Nanobody edits against Porphyromonas ribonuclease 3

The target was ribonuclease 3 from Porphyromonas: MLSDILGFKPSRIAFYELAFRHSSCSLVDDEGYRLNNERLEFLGDSVLATAISGYLYRQHPHWDEGDMSQRRSAIVKRQINNVVAKKLRLDRFLIVRGEISQMSSDIMGNTLEALIGAIYLDKGYQAAEKFVLTRFIPVFHELEDSLTDTTTNYKSLLLEWAQKHHLNLEFRLISEPKRAHGHFNYAVFVDGHRIGSGIGMNKKEAHQNAAHDALEKLKRARDYRQKKKSSSSSEPE

The starting nanobody, numbered sequentially rather than by an antibody scheme, was: QLQLVESGGGLVQAGGSMRLSCAASRNISDFVVGWHRQAPGKQRELVAKIEFGYLKYADSVKGRFTISRDNTKNTVYLQMNSLKVEDTAVYYCAAYDVYDRETYWGQGTQVTVSS

The predicted pose of the binder on its target:
């Protein structure tokens, strides 16, 4: 279970048990000190920031320090930590007194940072970095991509294009999902010729993605012809 | 289930200002929120969004438009200054639920900028 989230088998289980121990359920050691996830959170915060900084350095070799600092601030936010922790269902492992829903939303993000601290102590920096790159970064990209995919009706646009040119469009099913997690795959044809394809979690999404692919290919073909044409052409796009 | 209702649209002279509001039917503090617009015969385009404090604007509106939110009122705002005729469009409020991967849209409000 935890191994599925981590992508590896823990060696030093005690670090992970501590990472999931909220201060409301602190233990007391032989010397009277409280044991909970707060020190791991402190460590994990630095490890996370380092992993994100390294990611930005490699992904954007021409950005200056100011650009990278501003971007890192957008990625390493309390709310994003909370979202990542909730998506990973870290609540399943959390040792806490009371209901999580009645506690600060930050308990989840603090747990994520503590988990990163535990990974670092158990398996080293490279394992912690890999966890960040595979579990944290994709969630941030999903947020960044949200709402930028406008509800442009690509299917309607492609149908308008086909009608304007007196062409026949057909969407053909290529494959269905075998399980609830599978994808529909559709291809779109113009007068029997495949001009695009797309996948989606349902028929509507797959059609939109197939239409989008076709429109992008048509745009590239139009741009190429326009670069080759003299001034004698008067055709609209 | 989430309902979004825009208000504040209408007619305004070029160079003028207008503020759009979007009321949500429930708490949207965990949502990515934004405004899109669609001019006649054009594709709907992103105008501005907030992803947990990170703000993004279309190049055509940078410096003129400001998106904000008030989570205590479940409301998203778009302040539009120095309006141009090309800003004429139907403006849509949008909210993305990260957990369910669902996008919710308002019905839109017309903004018309006269020269």
């Amino acid at each position: 279970m935890l191994s599925d989230i981590l992508g590896f088998k823990p060696s030093r289980i005690a670090f992970y048990e501590l990472a999931f121990r909220h201060s409301s359920c602190s233990l007391v050691d032989d010397e009277g000190y409280r044991l909970n996830n707060e020190r791991l959170e402190f460590l994990g915060d630095s490890v996370l920031a380092t992993a994100i900084s390294g990611y930005l350095y490699r992904q954007h070799p021409h950005w200056d320090e100011g650009d990278m600092s501003q971007r890192r601030s957008a990625i390493v936010k309390r709310q994003i930590n909370n979202v990542v922790a909730k998506k990973l269902r870290l609540d399943r492992f959390l040792i806490v007194r009371g209901e999580i829903s009645q506690m600060s939303s930050d308990i989840m993000g603090n747990t994520l940072e503590a988990l990163i601290g535990a990974i670092y102590l158990d398996k080293g920096y490279q394992a912690a970095e890999k966890f960040v790159l595979t579990r944290f970064i994709p969630v941030f990209h999903e947020l960044e991509d949200s709402l930028t995919d406008t509800t442009t009706n690509y299917k309607s646009l492609l149908l308008e294009w086909a009608q304007k040119h007196h062409l026949n469009l057909e969407f053909r099913l290529i494959s269905e999902p075998k399980r609830a997690h599978g994808h529909f795959n559709y291809a779109v044809f113009v007068d029997g010729h495949r001009i695009g394809s797309g996948i989606g979690m349902n028929k509507k999404e797959a059609h939109q993605n197939a239409a989008h692919d076709a429109l992008e290919k048509l745009k590239r073909a139009r741009d190429y012809r326009q670069k080759k044409k003299s001034s004698s052409s008067s055709e609209p796009e | 289930q989430l309902q979004l209702v825009e208000s504040g649209g209408g007619l305004v002279q070029a160079g003028g200002s207008m503020r759009l509001s979007c009321a949500a039917s429930r708490n949207i503090s965990d949502f990515v929120v934004g405004w899109h617009r669609q001019a006649p015969g054009k594709q709907r385009e992103l105008v501005a969004k907030i992803e947990f404090g990170y703000l993004k604007y279309a190049d055509s509106v940078k410096g003129r438009f400001t998106i904000s939110r008030d989570n205590t009122k479940n409301t998203v705002y778009l302040q539009m200054n120095s309006l141009k005729v090309e800003d004429t469009a139907v403006y849509y409020c949008a909210a993305y639920d990260v957990y369910d991967r669902e996008t919710y849209w308002g019905q839109g409000t017309q903004v018309t900028v006269s020269s």

All structures here were modeled, and the binding outcomes were predicted from them rather than measured.

The first mutant, G53R, scored far below the starting sequence. Gly53, in the binder's CDR2 loop, had only grazed target Lys77, and the mutant could not be placed on the target with confidence. A long, positive arginine may have been crowded in a space suited to glycine, or repelled by the lysine.

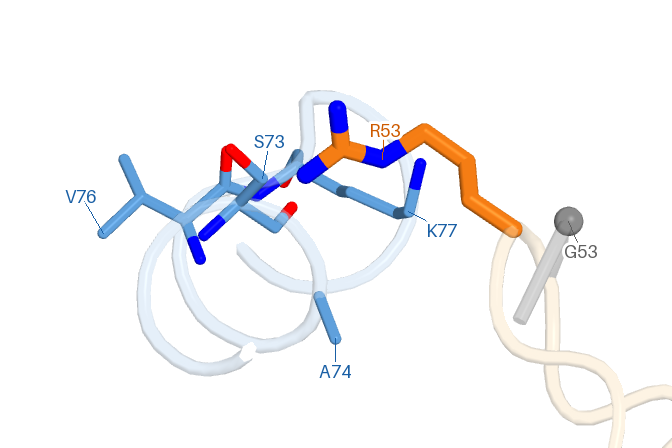
G53R is shown near target Ala74, Val76 and Lys77, with the old side chain gray, the new one orange and target residues blue. In every panel, a dashed line is a polar contact in that particular model; some don't hold up in repeat predictions, and the text doesn't count them.

V32D, in CDR1, was computed to be strongly unfavorable. Binder Val32 had rested against target Leu143 and Leu147. No reliable pose emerged with aspartate, plausibly because a carboxylate buried between leucines gives up water and finds no polar partner in return.

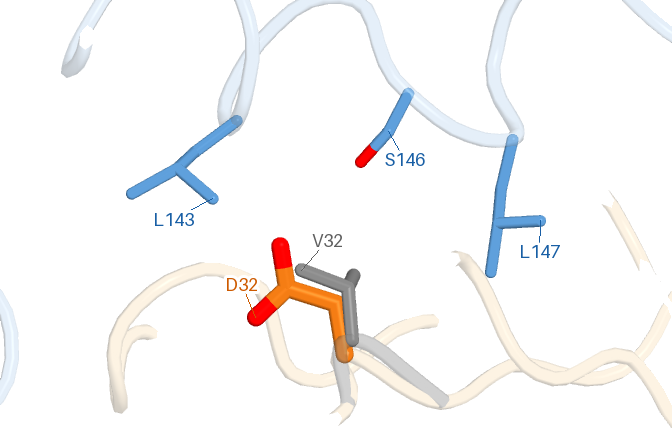
V32D is shown with target Leu143, Ser146 and Leu147.

Together, D30E and K49D scored far below the parent sequence. Binder Asp30 in CDR1 had lain just within reach of target Lys86, while Lys49 in CDR2 had hydrogen-bonded to the backbone of target Leu143, Glu144 and Ser146. Aspartate cannot donate such bonds and would bring negative charge to an acidic stretch. That was a possible cause, but the mutant's pose was uncertain and neither edit was tested alone.

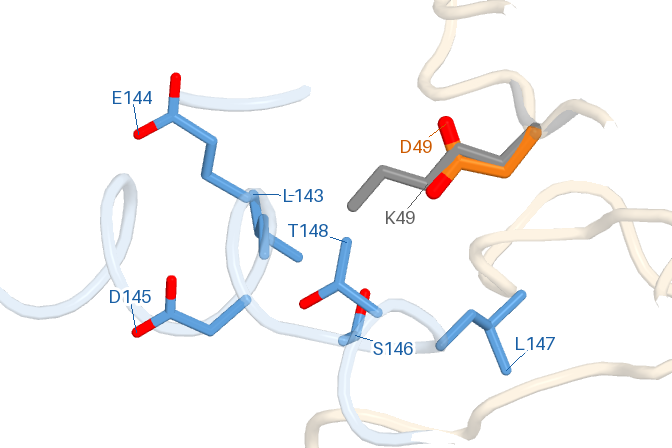
K49D is shown beside the target segment from Leu143 to Thr148.

The pairing of G34I with F52W was computed to be unfavorable. Binder Gly34 had made marginal contact with target Leu147, and binder Phe52 had nestled among target Gln79, Ile80, Val83 and Leu143. Both edits added bulk and may have overfilled the interface, although without a dependable model neither could be singled out.

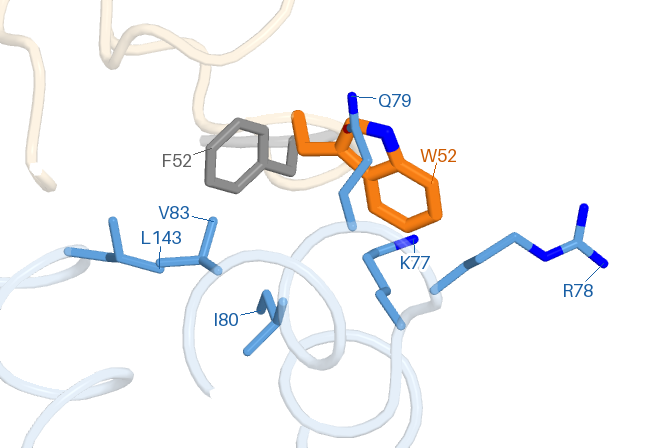
F52W is shown among target Gln79, Ile80, Val83 and Leu143.

A mutant with two CDR3 edits, Y99E and T103K, scored far below the parent sequence. Binder Tyr99 had lain against target Val83 and Lys86, whereas binder Thr103 had hardly reached target Leu147. Glutamate might have paired with the lysine, but it lacks the broad ring that had covered this patch. The new complex was too uncertain to show which edit mattered.

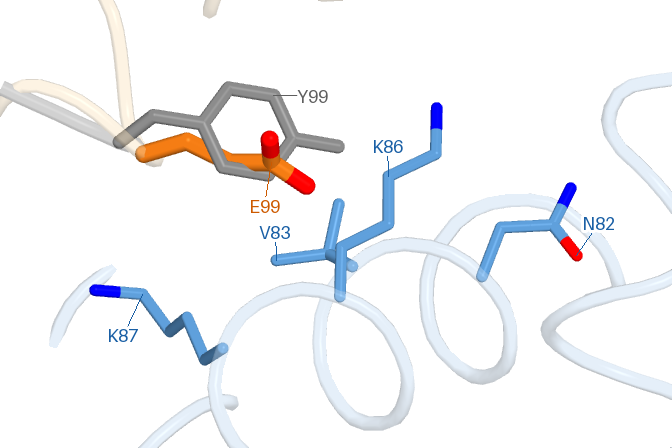
Y99E is shown with target Val83, Lys86 and Lys87.

The CDR2 edit E51H was computed to be strongly favorable, and this mutant became the parent sequence. Binder Glu51 had held a negative charge close to target Glu144, whereas histidine packed against both Glu144 and Leu143. The gain probably came from exchanging repulsion for a fitting, largely neutral ring. Elsewhere, binder Val98 traded contact with target Val83 for Glu142, and binder Tyr54 lost contact with target Ala74.

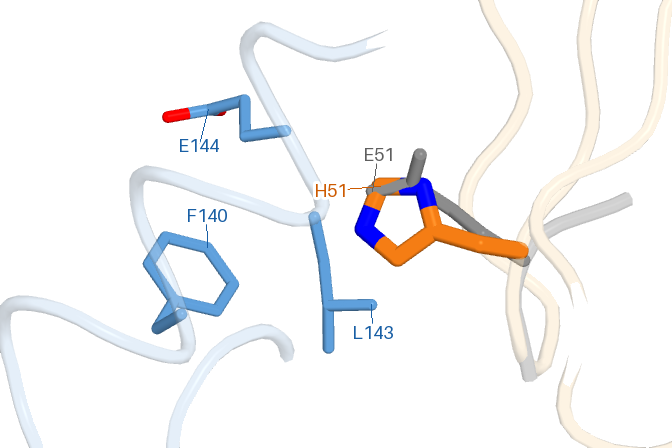
E51H is shown with target Phe140, Leu143 and Glu144.

D30Y scored far below this new parent sequence, in which binder Asp30 formed a salt bridge with target Lys86. Tyrosine removed the charge and added a large ring. Either change could have hurt, and the mutant gave no trustworthy pose to distinguish them.

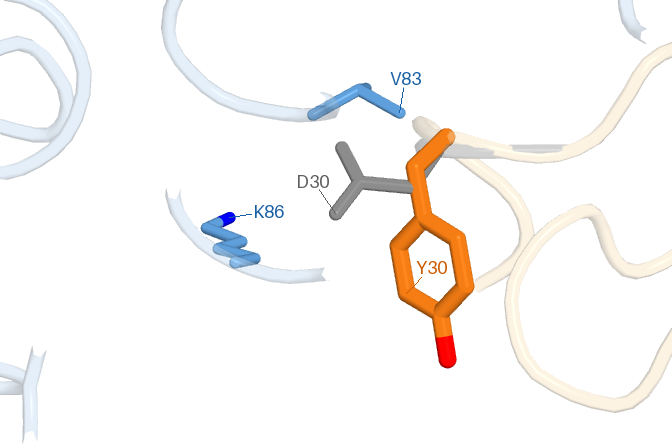
D30Y is shown beside target Val83 and Lys86.

H51G was computed to be unfavorable. Binder His51 had leaned on target Leu143 and Glu144, but glycine kept no stable contact. Although binder Tyr54 picked up Glu144, Val32 lost target Leu147 and Tyr99 lost target Val83. Since glycine also lacks a negative charge, the result suggested that histidine contributed useful packing beyond relieving repulsion.

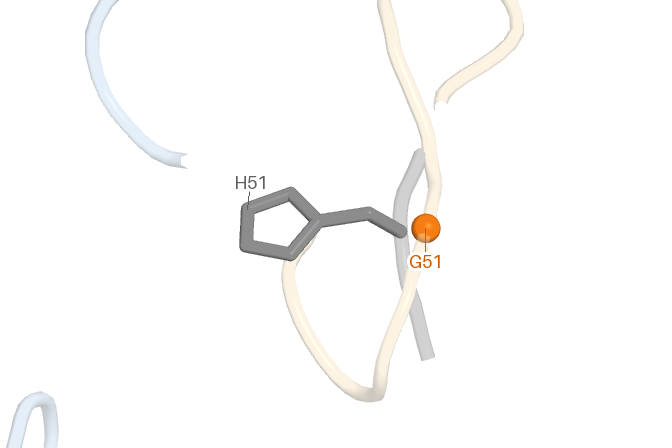
The binder's H51G site is shown in close-up.

With D30T and Y96H, the design scored far below the parent sequence. Threonine could not preserve the salt bridge from binder Asp30 to target Lys86. Tyr96, in CDR3, had hydrogen-bonded to target Glu142 and packed against Glu142, Ser146 and Leu147, a span that the shorter histidine might not cover. The mutant's placement was unresolved, and the loss could have come from either edit or both.

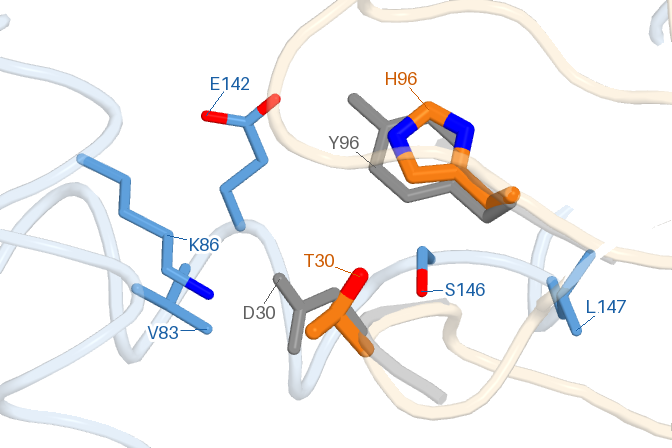
D30T and Y96H are shown with target Lys86, Glu142, Ser146 and Leu147.

K49H scored about level with the parent sequence and was not kept. Binder Lys49 had hydrogen-bonded to the backbone of target Glu144 and Ser146, while histidine instead settled against Leu147. Binder Trp105 gained contact with target Thr150, and binder His51 lost contact with target Glu144. New packing apparently offset the lost bonds, so lysine was not essential here.

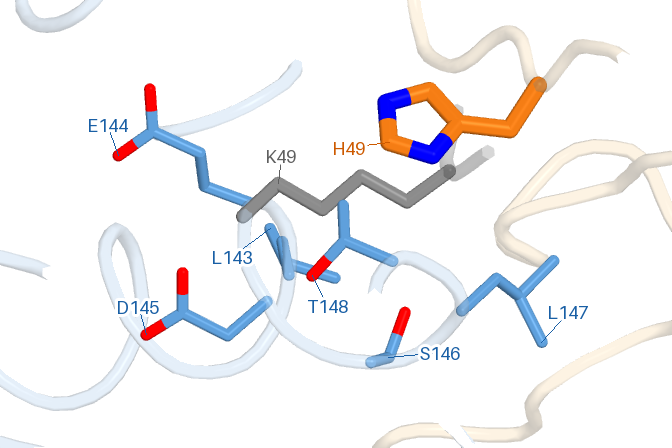
K49H is shown with target Glu144, Ser146 and Leu147.

The combination of V33T and H51M scored far above the parent sequence, and both edits were carried forward. Binder residue 33 only brushed target Leu147, as either valine or threonine. Met51 retained histidine's contacts with target Leu143 and Glu144 and also reached Phe140. A flexible, nonpolar methionine suits such a patch, which offered a plausible explanation, but its share of the gain was not separated from that of V33T.

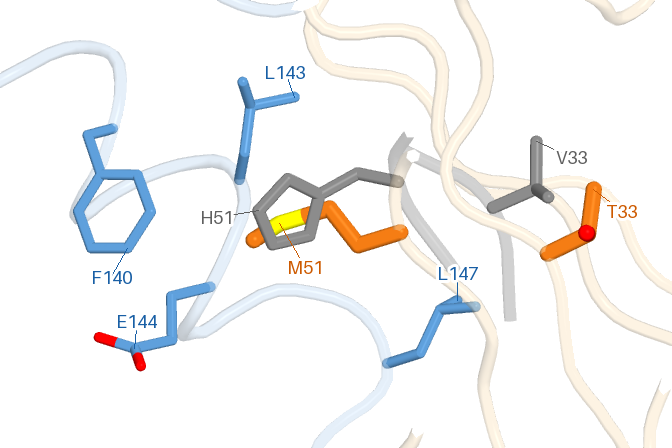
V33T and H51M are shown with target Phe140, Leu143, Glu144 and Leu147.

D100E was computed to be roughly neutral, leaving the parent sequence unchanged. Neither acid at this CDR3 position made lasting contact with the target, so the extra methylene presumably had little to act on. Binder Val32 lost its contact with target Leu147 at no evident cost.

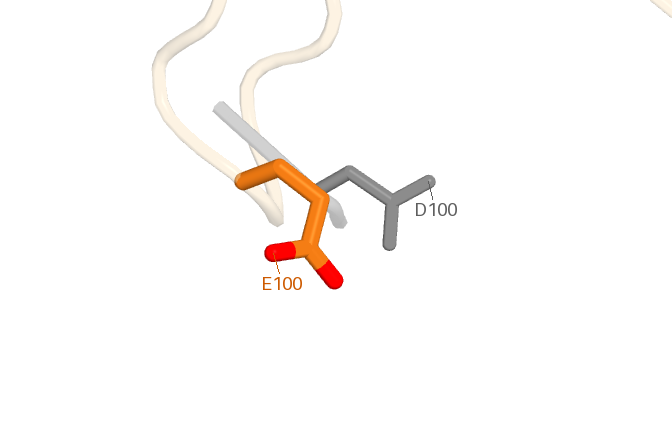
The binder's D100E site is shown in close-up.

The CDR3 mutant carrying V98T and R101A scored below the parent sequence. Binder Val98 had packed against target Lys87, Glu142 and Leu143. Threonine kept the Leu143 contact and a backbone hydrogen bond to Lys87, while replacing the other packing with hydrogen bonds to Lys87 and Glu142. Binder Arg101 had formed a salt bridge with target Glu142, but alanine only skimmed that residue and Lys204. Contacts also shifted at binder Asp30, Phe52 and Tyr99. The added hydrogen bonds seemingly did not repay the lost packing and charge pairing, though the two edits could not be judged separately.

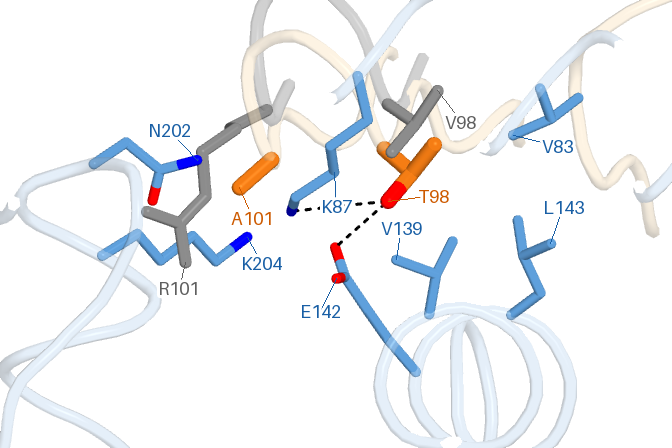
V98T and R101A are shown with target Lys87, Glu142, Leu143 and Lys204.

M51G was computed to be strongly unfavorable. Binder Met51 had covered target Phe140, Leu143 and Glu144, and glycine held none of them. Binder Asp30, Val32 and Phe52 also lost packing against target Val83, Leu143 and Ile80, respectively, despite gains at binder Lys49 and Val98. Because Thr33 was still present, this mutant showed that the parent's predicted binding depended on the side chain at position 51.

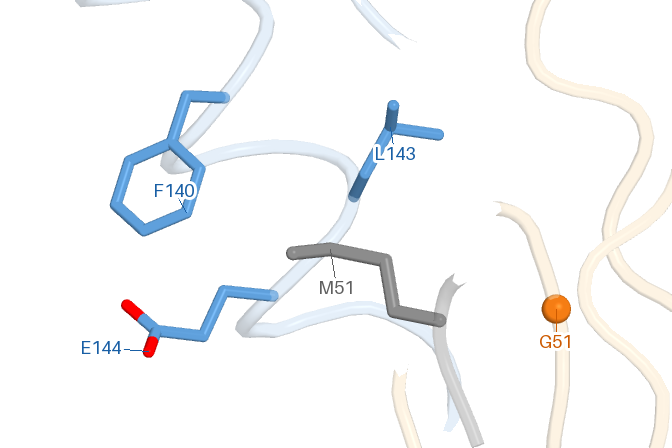
M51G is shown with target Phe140, Leu143 and Glu144.

The best design overall carried V33T and E51M relative to the start, scored far above it and had a confidently modeled interface. Its sequence was: QLQLVESGGGLVQAGGSMRLSCAASRNISDFVTGWHRQAPGKQRELVAKIMFGYLKYADSVKGRFTISRDNTKNTVYLQMNSLKVEDTAVYYCAAYDVYDRETYWGQGTQVTVSS

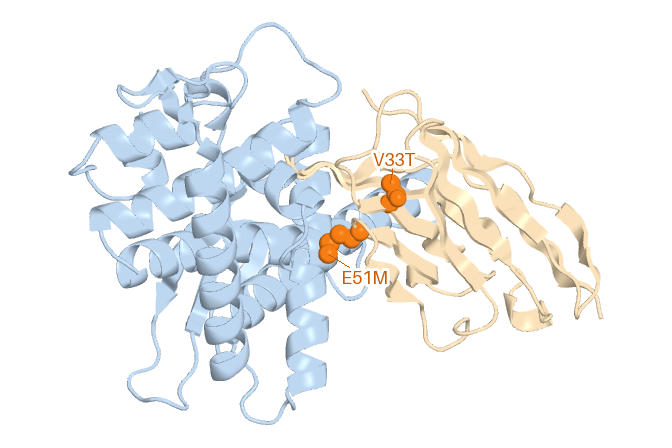
The whole final complex is shown with the target pale blue, the binder pale orange and the side chains changed by V33T and E51M as orange spheres.

The predictions favored a binder that covered the target's nonpolar helical surface at Ile80, Val83, Phe140 and Leu143, along with Leu147 in the adjoining loop. Binder Val32, Met51, Phe52, Ala94, Tyr96, Val98 and Tyr99 supplied the nonpolar and aromatic side chains for this. The clearest preference was at position 51, for an uncharged side chain long enough to pack, with methionine in the best design.

Around that core, the favored model paired binder Asp30 with target Lys86, and binder Arg101 and Tyr96 with target Glu142. Binder His36 and Lys49 hydrogen-bonded to the target backbone, although histidine served about as well at 49. Single edits argued against an acid at binder position 32 or 51, glycine at 51, arginine at 53 and tyrosine at 30. Paired edits cautioned less firmly against an acid at 49 or 99, extra bulk at 34 and 52, and giving up Tyr96, Val98 or Arg101.